Q: What is the starting design, and how does it sit?

A: It is a nanobody against a BTB domain-containing protein from the Meloidogyne incognita group.

Target: MMNSMGRKYEDNEDRLRILKKSFIKMFEKETLADFVIKIDDETINTHRCVLAQNSEVFKRMLGQNMIEAKIGEIKIVDCSIDCFRAMLEFFYSGEIEINTFEKLGEDLYAIADKYEVVTLKEVCEQYMAMSIKFFAISFV

Nanobody: QVQLQESGGGLVQAGGSLRLSCAASGSLGSFYLWTWYRQAPGKQREWVATMTRKGAKFYASSVEGRFTLSRDNAKNTVYLQMNSLKPEDTAVYYCNLYQSSVDYWGQGTQVTVSS

Structure prediction before any mutation:
Amino acid sequence: MMNSMGRKYEDNEDRLRILKKSFIKMFEKETLADFVIKIDDETINTHRCVLAQNSEVFKRMLGQNMIEAKIGEIKIVDCSIDCFRAMLEFFYSGEIEINTFEKLGEDLYAIADKYEVVTLKEVCEQYMAMSIKFFAISFV
Amino acid sequence: QVQLQESGGGLVQAGGSLRLSCAASGSLGSFYLWTWYRQAPGKQREWVATMTRKGAKFYASSVEGRFTLSRDNAKNTVYLQMNSLKPEDTAVYYCNLYQSSVDYWGQGTQVTVSS
Repeated sequence: MMNSMGRKYEDNEDRLRILKKSFIKMFEKETLADFVIKIDDETINTHRCVLAQNSEVFKRMLGQNMIEAKIGEIKIVDCSIDCFRAMLEFFYSGEIEINTFEKLGEDLYAIADKYEVVTLKEVCEQYMAMSIKFFAISFV
Repeated sequence: QVQLQESGGGLVQAGGSLRLSCAASGSLGSFYLWTWYRQAPGKQREWVATMTRKGAKFYASSVEGRFTLSRDNAKNTVYLQMNSLKPEDTAVYYCNLYQSSVDYWGQGTQVTVSS
């Protein structure tokens, strides 16, 4: 009985893993990339549909008749490349590595708030809540 | 309803500065974007800069480093500080506010940069 339920659960996890791997590969290989993010003389190739699906700010900006939307690039002036790349990777994978939270957590929260990325903001809040619990337990 | 009023345009020599203002009357919602556009005679309207409700700022490559957005939330006003102006910046500048799936437009303010 548990094995039957566990087997179905494992099949769903395998499907999720395959989907995540596919989206991560699309980002890593820049498959049909159609948009460029410029930060500090560096660039990241990405996808308009991924940006628009994950941020109401980018959804509006990319849906307008802006020149940057036509030429397929935008410059980011208020975020580090490491922080922006971490947010982009989250758009494809749905995950942020724990080491990334440790280094960039406050900056990730700030960019998620600025770009109105609700899902990343919630993930950052959950991480901060777990860190507070762990810290408080360690001091008791 | 929101009404927008631009001000601060004028005639300036190349290398000079101007500050444009856009004041909104009416209620601002929980999601909105302030945008400056410009249109020179005989040309299509061109995006210049956007500021989000949460303060993220984006600039067209032709103005980045020369133009700066700021705001006064108490006055519901956004500003565009334009430095190192070039004759190519000559246009009517329009303020746009996007909220609740509606675009609100000002009447525009003329900026003329002489060589």

All structures and binding effects here are computed, not measured in a laboratory. Numbering runs sequentially along each chain, without an antibody scheme.

The binder's CDR2 lies against the target's Val57, Met61, Ile74, Ile76 and Tyr115. CDR1 and CDR3 reach target Arg60, and the framework meets target Glu68 and Lys75. Each trial makes replacements in the template, the best binder so far.

Q: Binder Phe58 packs against target Val57, Met61, Ile74, Ile76 and Tyr115. Any benefit from Phe58→Tyr?

A: None; it is a large predicted liability. No reliable pose emerges, perhaps because this greasy patch cannot accommodate a hydroxyl.

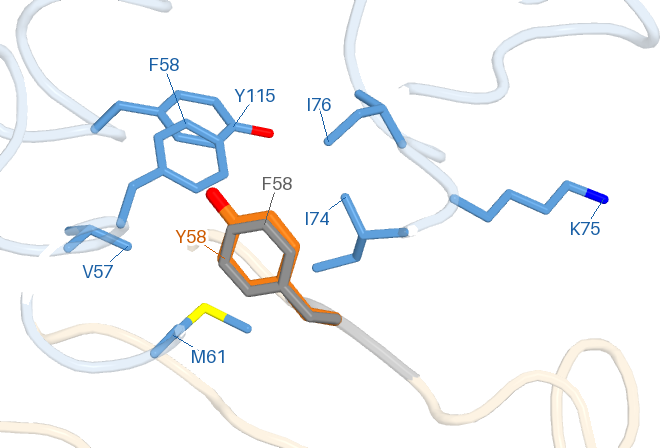
Phe58→Tyr overlaid on the earlier pose near target Met61, Ile74 and Tyr115, with the old side chain gray, the new orange and target residues blue. The close-ups each come from a single predicted structure, whose polar contacts are dashed; the text follows the consensus of the predictions, so the two can differ.

Q: Binder Arg53 grazes target Glu116, Lys54 pairs with Asp113, Phe58 occupies that patch and Tyr98 leans on Arg60. Is Arg53→Tyr + Lys54→Phe + Phe58→Trp + Tyr98→Asp a stronger binder?

A: No, it is predicted to be far weaker, with no dependable pose. A lost salt bridge and a crowded patch are plausible causes, but neither is isolated.

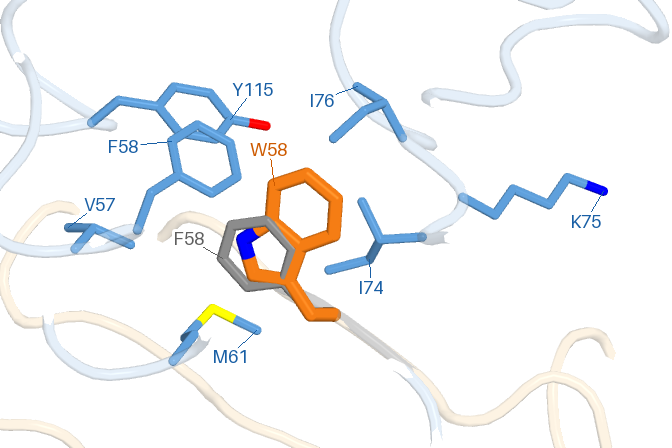
Phe58→Trp overlaid on the earlier pose near target Met61, Ile74 and Tyr115.

Q: If Tyr98→Leu alone changed that contact with target Arg60, would binding suffer?

A: No, it is expected to hold about steady. Leucine touches target Glu56 and Arg60, and the pose shifts, gaining some contacts but losing binder Glu64's salt bridge to target Lys75. The ring seems dispensable, though the template keeps it.

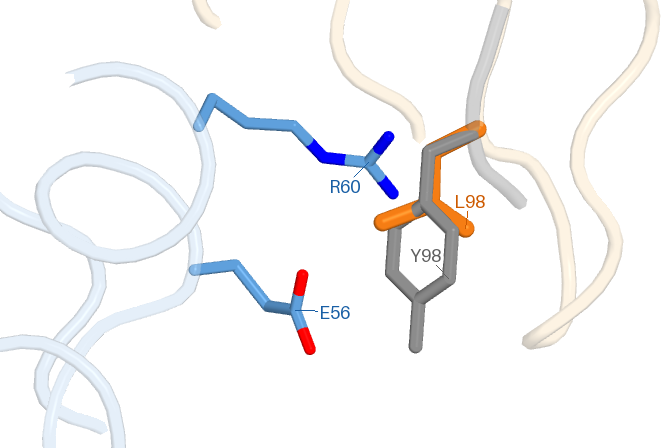
Tyr98→Leu near target Glu56 and Arg60, with the old binder overlaid on the new pose.

Q: Binder Leu33 and Tyr98 touch target Arg60, while Lys54 and Ala56 touch Lys114. Is Leu33→Trp + Lys54→Asn + Ala56→Tyr + Tyr98→Asp likely to make the binder stickier?

A: No, it is predicted to be less sticky, and its placement is uncertain. Added bulk or the lost charge pairing with target Asp113 could be responsible.

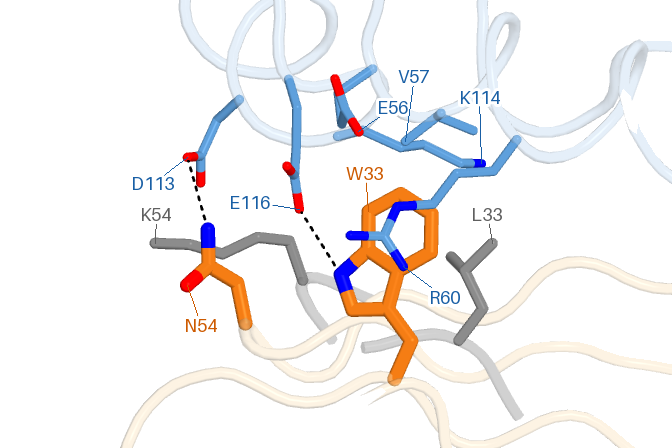
Leu33→Trp and Lys54→Asn near target Arg60, Asp113 and Lys114.

Q: Binder Arg53, Lys54 and Ala56 lie along target Asp113, Lys114 and Glu116, and Asp103 pairs with Arg60. Is binding better after Arg53→Tyr + Lys54→Arg + Ala56→Ser + Asp103→Glu?

A: It is computed to be far worse. Both salt-bridging positions keep their charges, but without a trustworthy pose the cause stays open.

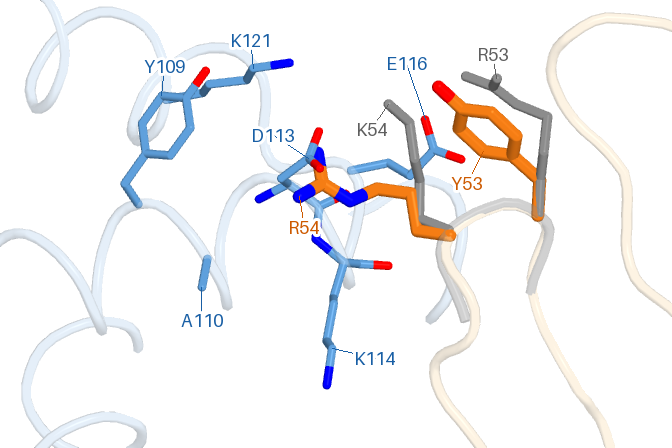
Lys54→Arg and Arg53→Tyr overlaid on the earlier pose near target Asp113, Lys114 and Glu116.

Q: Binder Lys57 only brushes target Val77 and Asp78. How does Lys57→Leu affect the favourability of binding?

A: It goes up sharply in the prediction, and this becomes the template. Leu57 makes a backbone hydrogen bond with target Asp78, while binder Ala56 gains target Tyr115 and binder Tyr59 gains target Val77. Since the new contacts involve backbone and neighbours, leucine may help the whole segment settle.

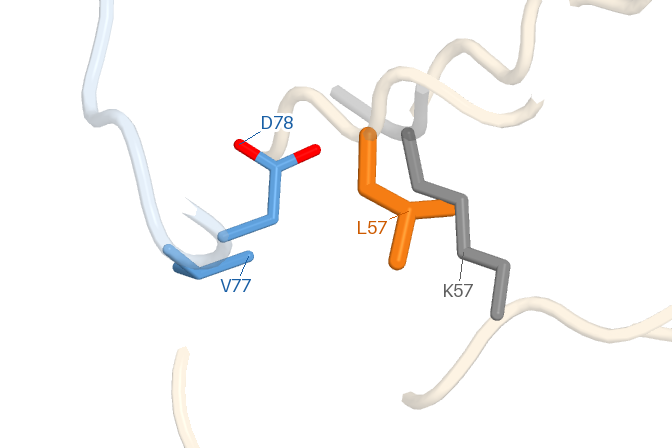
Lys57→Leu beside target Val77 and Asp78.

Q: Binder Thr52 rests on target Val57. Any benefit from Thr52→Glu?

A: None, the prediction shows a severe liability. Glutamate sits near target Glu116, the pose shifts, and binder Ala56 and Phe58 lose some packing. Repulsion between the acids probably contributes.

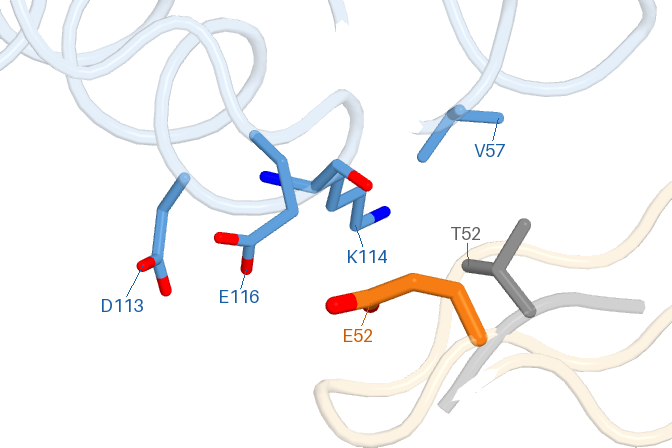
Thr52→Glu near target Val57, Lys114 and Glu116.

Q: Does Thr52→Phe, at the same contact with target Val57, give a stronger binder?

A: No, a far weaker one is predicted, with no credible pose. Both a longer acid and an uncharged ring do badly, suggesting limited room.

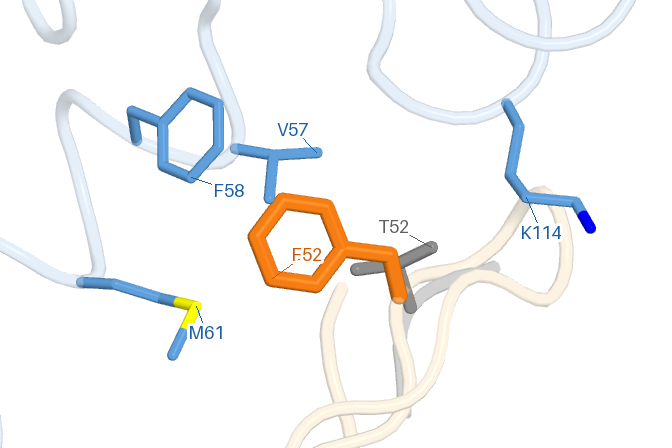
Thr52→Phe overlaid on the earlier pose near target Val57, Phe58 and Met61.

Q: Binder Gly55 skims target Asp78 and Lys114, Ala56 touches Lys114 and Tyr115, Phe58 fills the hydrophobic patch, and Tyr98 meets Arg60. Would binding suffer with Gly55→Leu + Ala56→Pro + Phe58→Ser + Tyr98→Arg?

A: Yes, heavily, by prediction, and no pose is convincing. A distorted loop, an underfilled patch or repulsion from target Arg60 could each contribute.

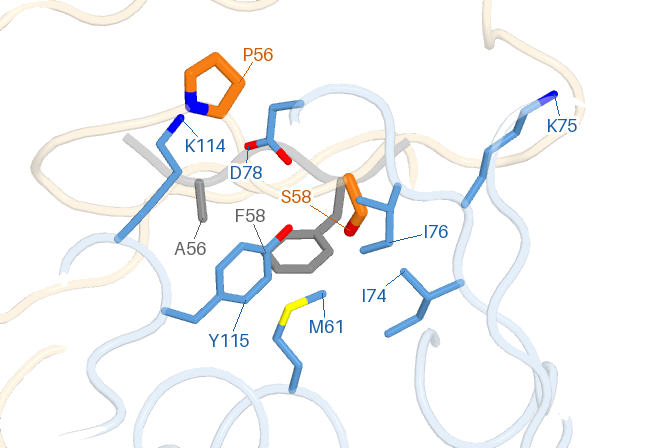
Phe58→Ser and Ala56→Pro overlaid on the earlier pose near target Ile76, Lys114 and Tyr115.

Q: Is Thr52→Ala, again facing target Val57, likely to make the binder stickier?

A: Yes, it is predicted to be stickier and joins the template. Alanine keeps that contact, while target Met61 gains binder Leu33 and loses binder Trp47. A small side chain apparently suits this tight spot.

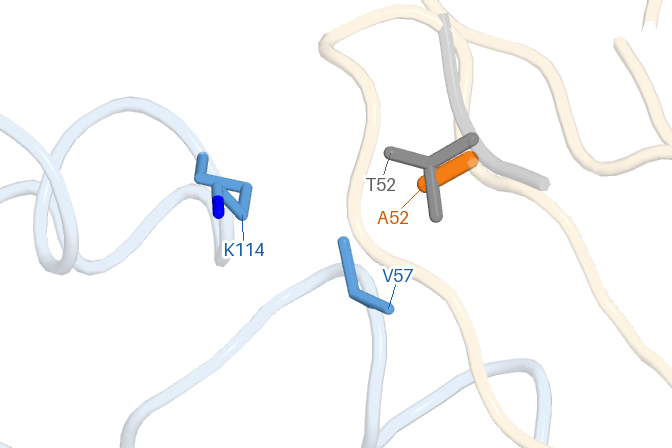
Thr52→Ala near target Val57 and Lys114.

Q: Binder Thr50 touches target Met61, Leu57 lightly meets Lys75, Ile76 and Asp78, Phe58 holds the patch, and Asp103 pairs with Arg60. Is binding better after Thr50→Met + Leu57→Tyr + Phe58→His + Asp103→Trp?

A: No, the modelled binding is far worse, without a reliable pose. Putting a polar ring in the patch and removing a salt bridge may both hurt.

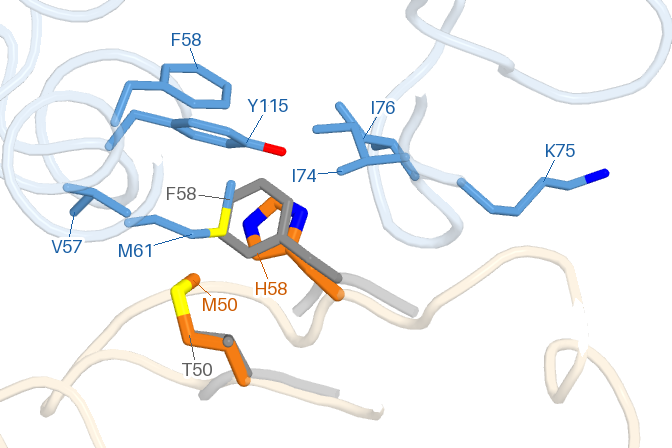
Phe58→His and Thr50→Met overlaid on the earlier pose near target Met61, Ile74 and Tyr115.

Q: Binder Phe31 touches target Glu56, Val57 and Glu116; Leu33 touches Arg60 and Met61; Lys54 pairs with Asp113; and Phe58 sits in the patch. How does Phe31→Leu + Leu33→Glu + Lys54→Arg + Phe58→Ile affect favourability?

A: The predicted favourability goes up, and all four enter the template. Leu31 has no lasting contact, Glu33 forms a salt bridge with target Arg60, and Arg54 keeps the one with Asp113. Ile58 packs against target Met61, Ile74, Ile76 and Tyr115. Binder Gln44 also gains target Glu68 and Ala69, and binder Arg45 makes a backbone hydrogen bond with that alanine. The new charge pair may help, but no replacement can be credited alone.

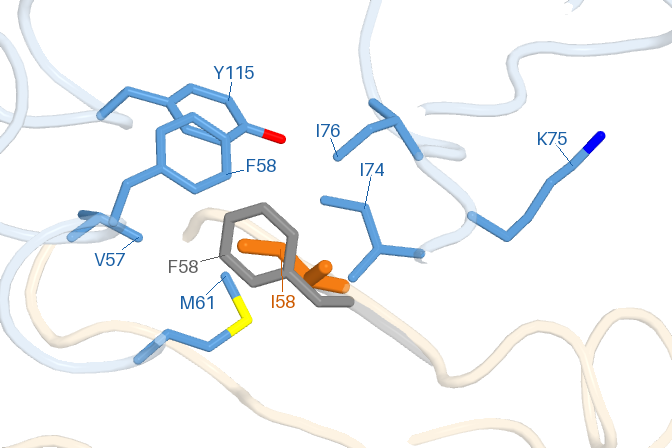
Phe58→Ile near target Met61, Ile74, Ile76 and Tyr115.

Q: Binder Gly55 makes glancing contact with target Asp78 and Lys114. Any benefit from Gly55→Asp?

A: None; it is a predicted liability. Aspartate stays just as peripheral, so the contacts explain little. The loop may need glycine's backbone freedom.

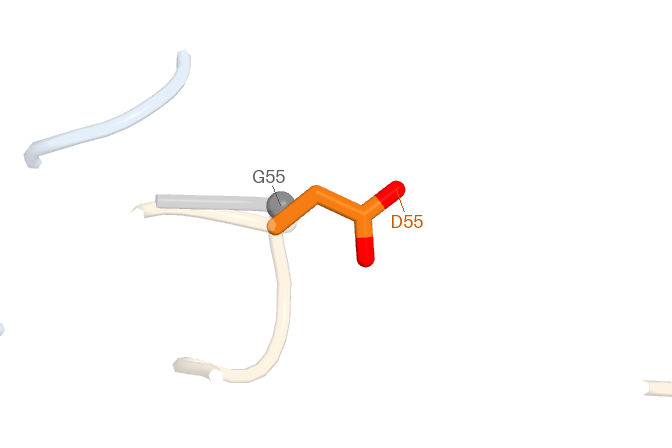
Gly55→Asp, with no target residue close enough to be drawn.

Q: Binder Arg53 now forms a salt bridge with target Glu116. Is the Arg53→Gln variant stronger?

A: No, it is predicted to be about equivalent, so the template stays. Glutamine packs against Glu116 and hydrogen-bonds to it, which apparently substitutes for the charge pair.

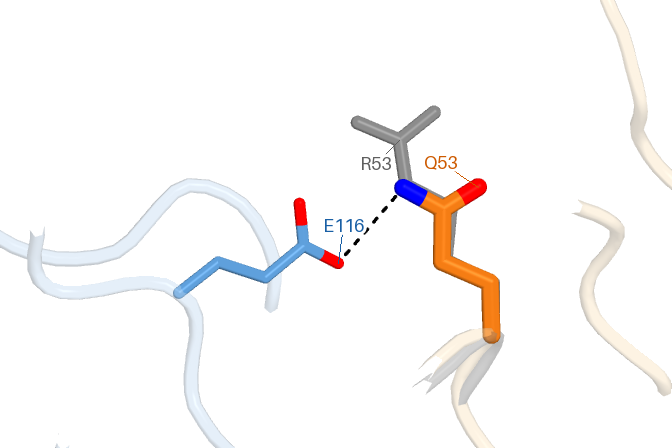
Arg53→Gln beside target Glu116.

Q: Binder Leu31 and Tyr32 have no persistent contacts, Ala52 touches target Val57, and Ile58 occupies the patch. Would binding suffer with Leu31→Val + Tyr32→Gly + Ala52→Thr + Ile58→Leu?

A: Yes, it is expected to suffer greatly. Thr52 still meets target Val57, but Leu58 keeps only Met61 and Ile76, and the binder's framework loses target Ala69. Poorer patch filling may combine with undoing the helpful alanine and loosening CDR1.

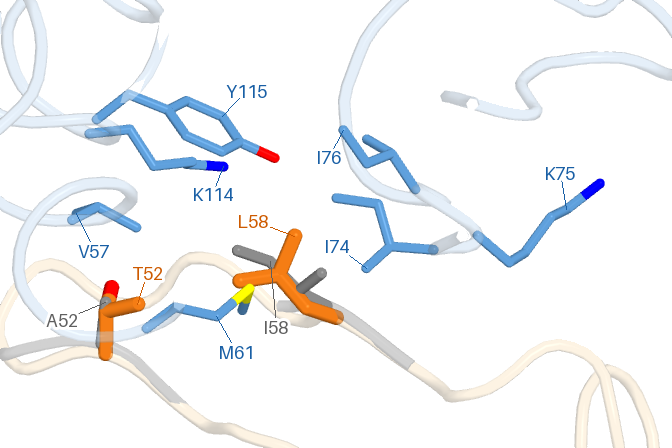
Ile58→Leu and Ala52→Thr near target Val57, Met61 and Ile76.

Q: Is Arg53→His, at the salt bridge to target Glu116, likely to make the binder stickier?

A: No, less sticky is the prediction. Histidine hydrogen-bonds to Glu116, but binder Arg54 stops packing there, and binder Asn96 and Asp103 lose their bonds to target Arg60. The ring may fit less easily than flexible arginine or glutamine.

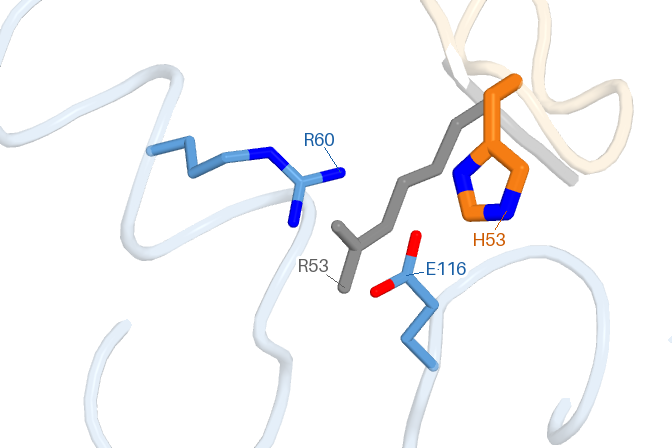
Arg53→His near target Arg60 and Glu116.

Q: Binder Glu33 pairs with target Arg60. Is binding better after Glu33→Asp?

A: It is predicted to be essentially unchanged, and the template keeps glutamate. The salt bridge survives, although binder Arg53 comes near the like-charged Arg60 and binder Gln44 and Arg45 lose contacts around target Ala69. Either acid seems to serve.

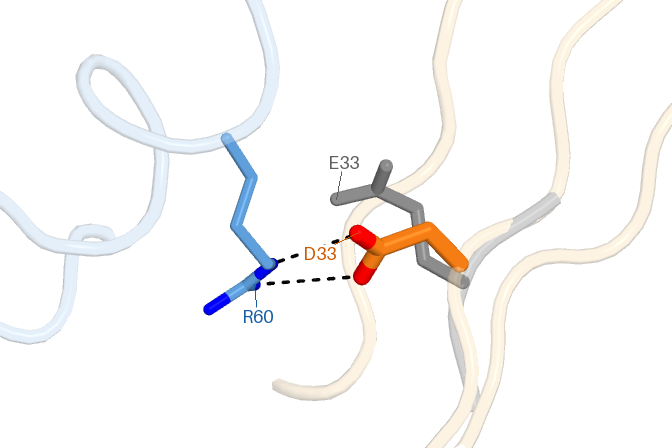
Glu33→Asp beside target Arg60.

Q: Which design is best overall?

A: The one carrying Phe31→Leu + Leu33→Glu + Thr52→Ala + Lys54→Arg + Lys57→Leu + Phe58→Ile. It is predicted to bind far better than the start, with a confidently modelled interface.

Its sequence: QVQLQESGGGLVQAGGSLRLSCAASGSLGSLYEWTWYRQAPGKQREWVATMARRGALIYASSVEGRFTLSRDNAKNTVYLQMNSLKPEDTAVYYCNLYQSSVDYWGQGTQVTVSS

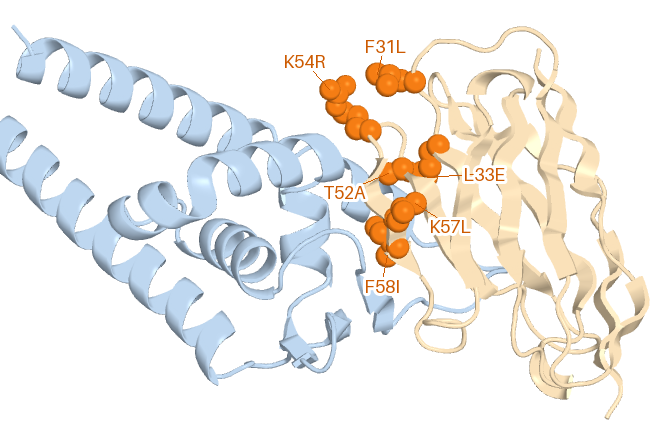
The final complex, with the target pale blue, the binder pale orange and side chains that differ from the start as orange spheres.

Q: What does this target want from a binder?

A: The predictions favor a close-fitting CDR2: small alanine at 52, glycine at 55, leucine at 57, and nonpolar isoleucine or phenylalanine at 58 against target Met61, Ile74, Ile76 and Tyr115.

Around that core, the favored design sets binder acids at 33 and 103 against target Arg60, and a positive side chain at 54 against target Asp113. Arginine or glutamine at binder 53 suits target Glu116, and tyrosine or leucine serves at 98. The framework adds contacts around target Glu68, Ala69 and Lys75.

The predictions disfavor long or bulky side chains at binder 52, histidine at 53, aspartate at 55 and tyrosine at 58. Tryptophan, histidine, serine and leucine at 58 also fare poorly, but only appear alongside other replacements, so their individual cost is uncertain.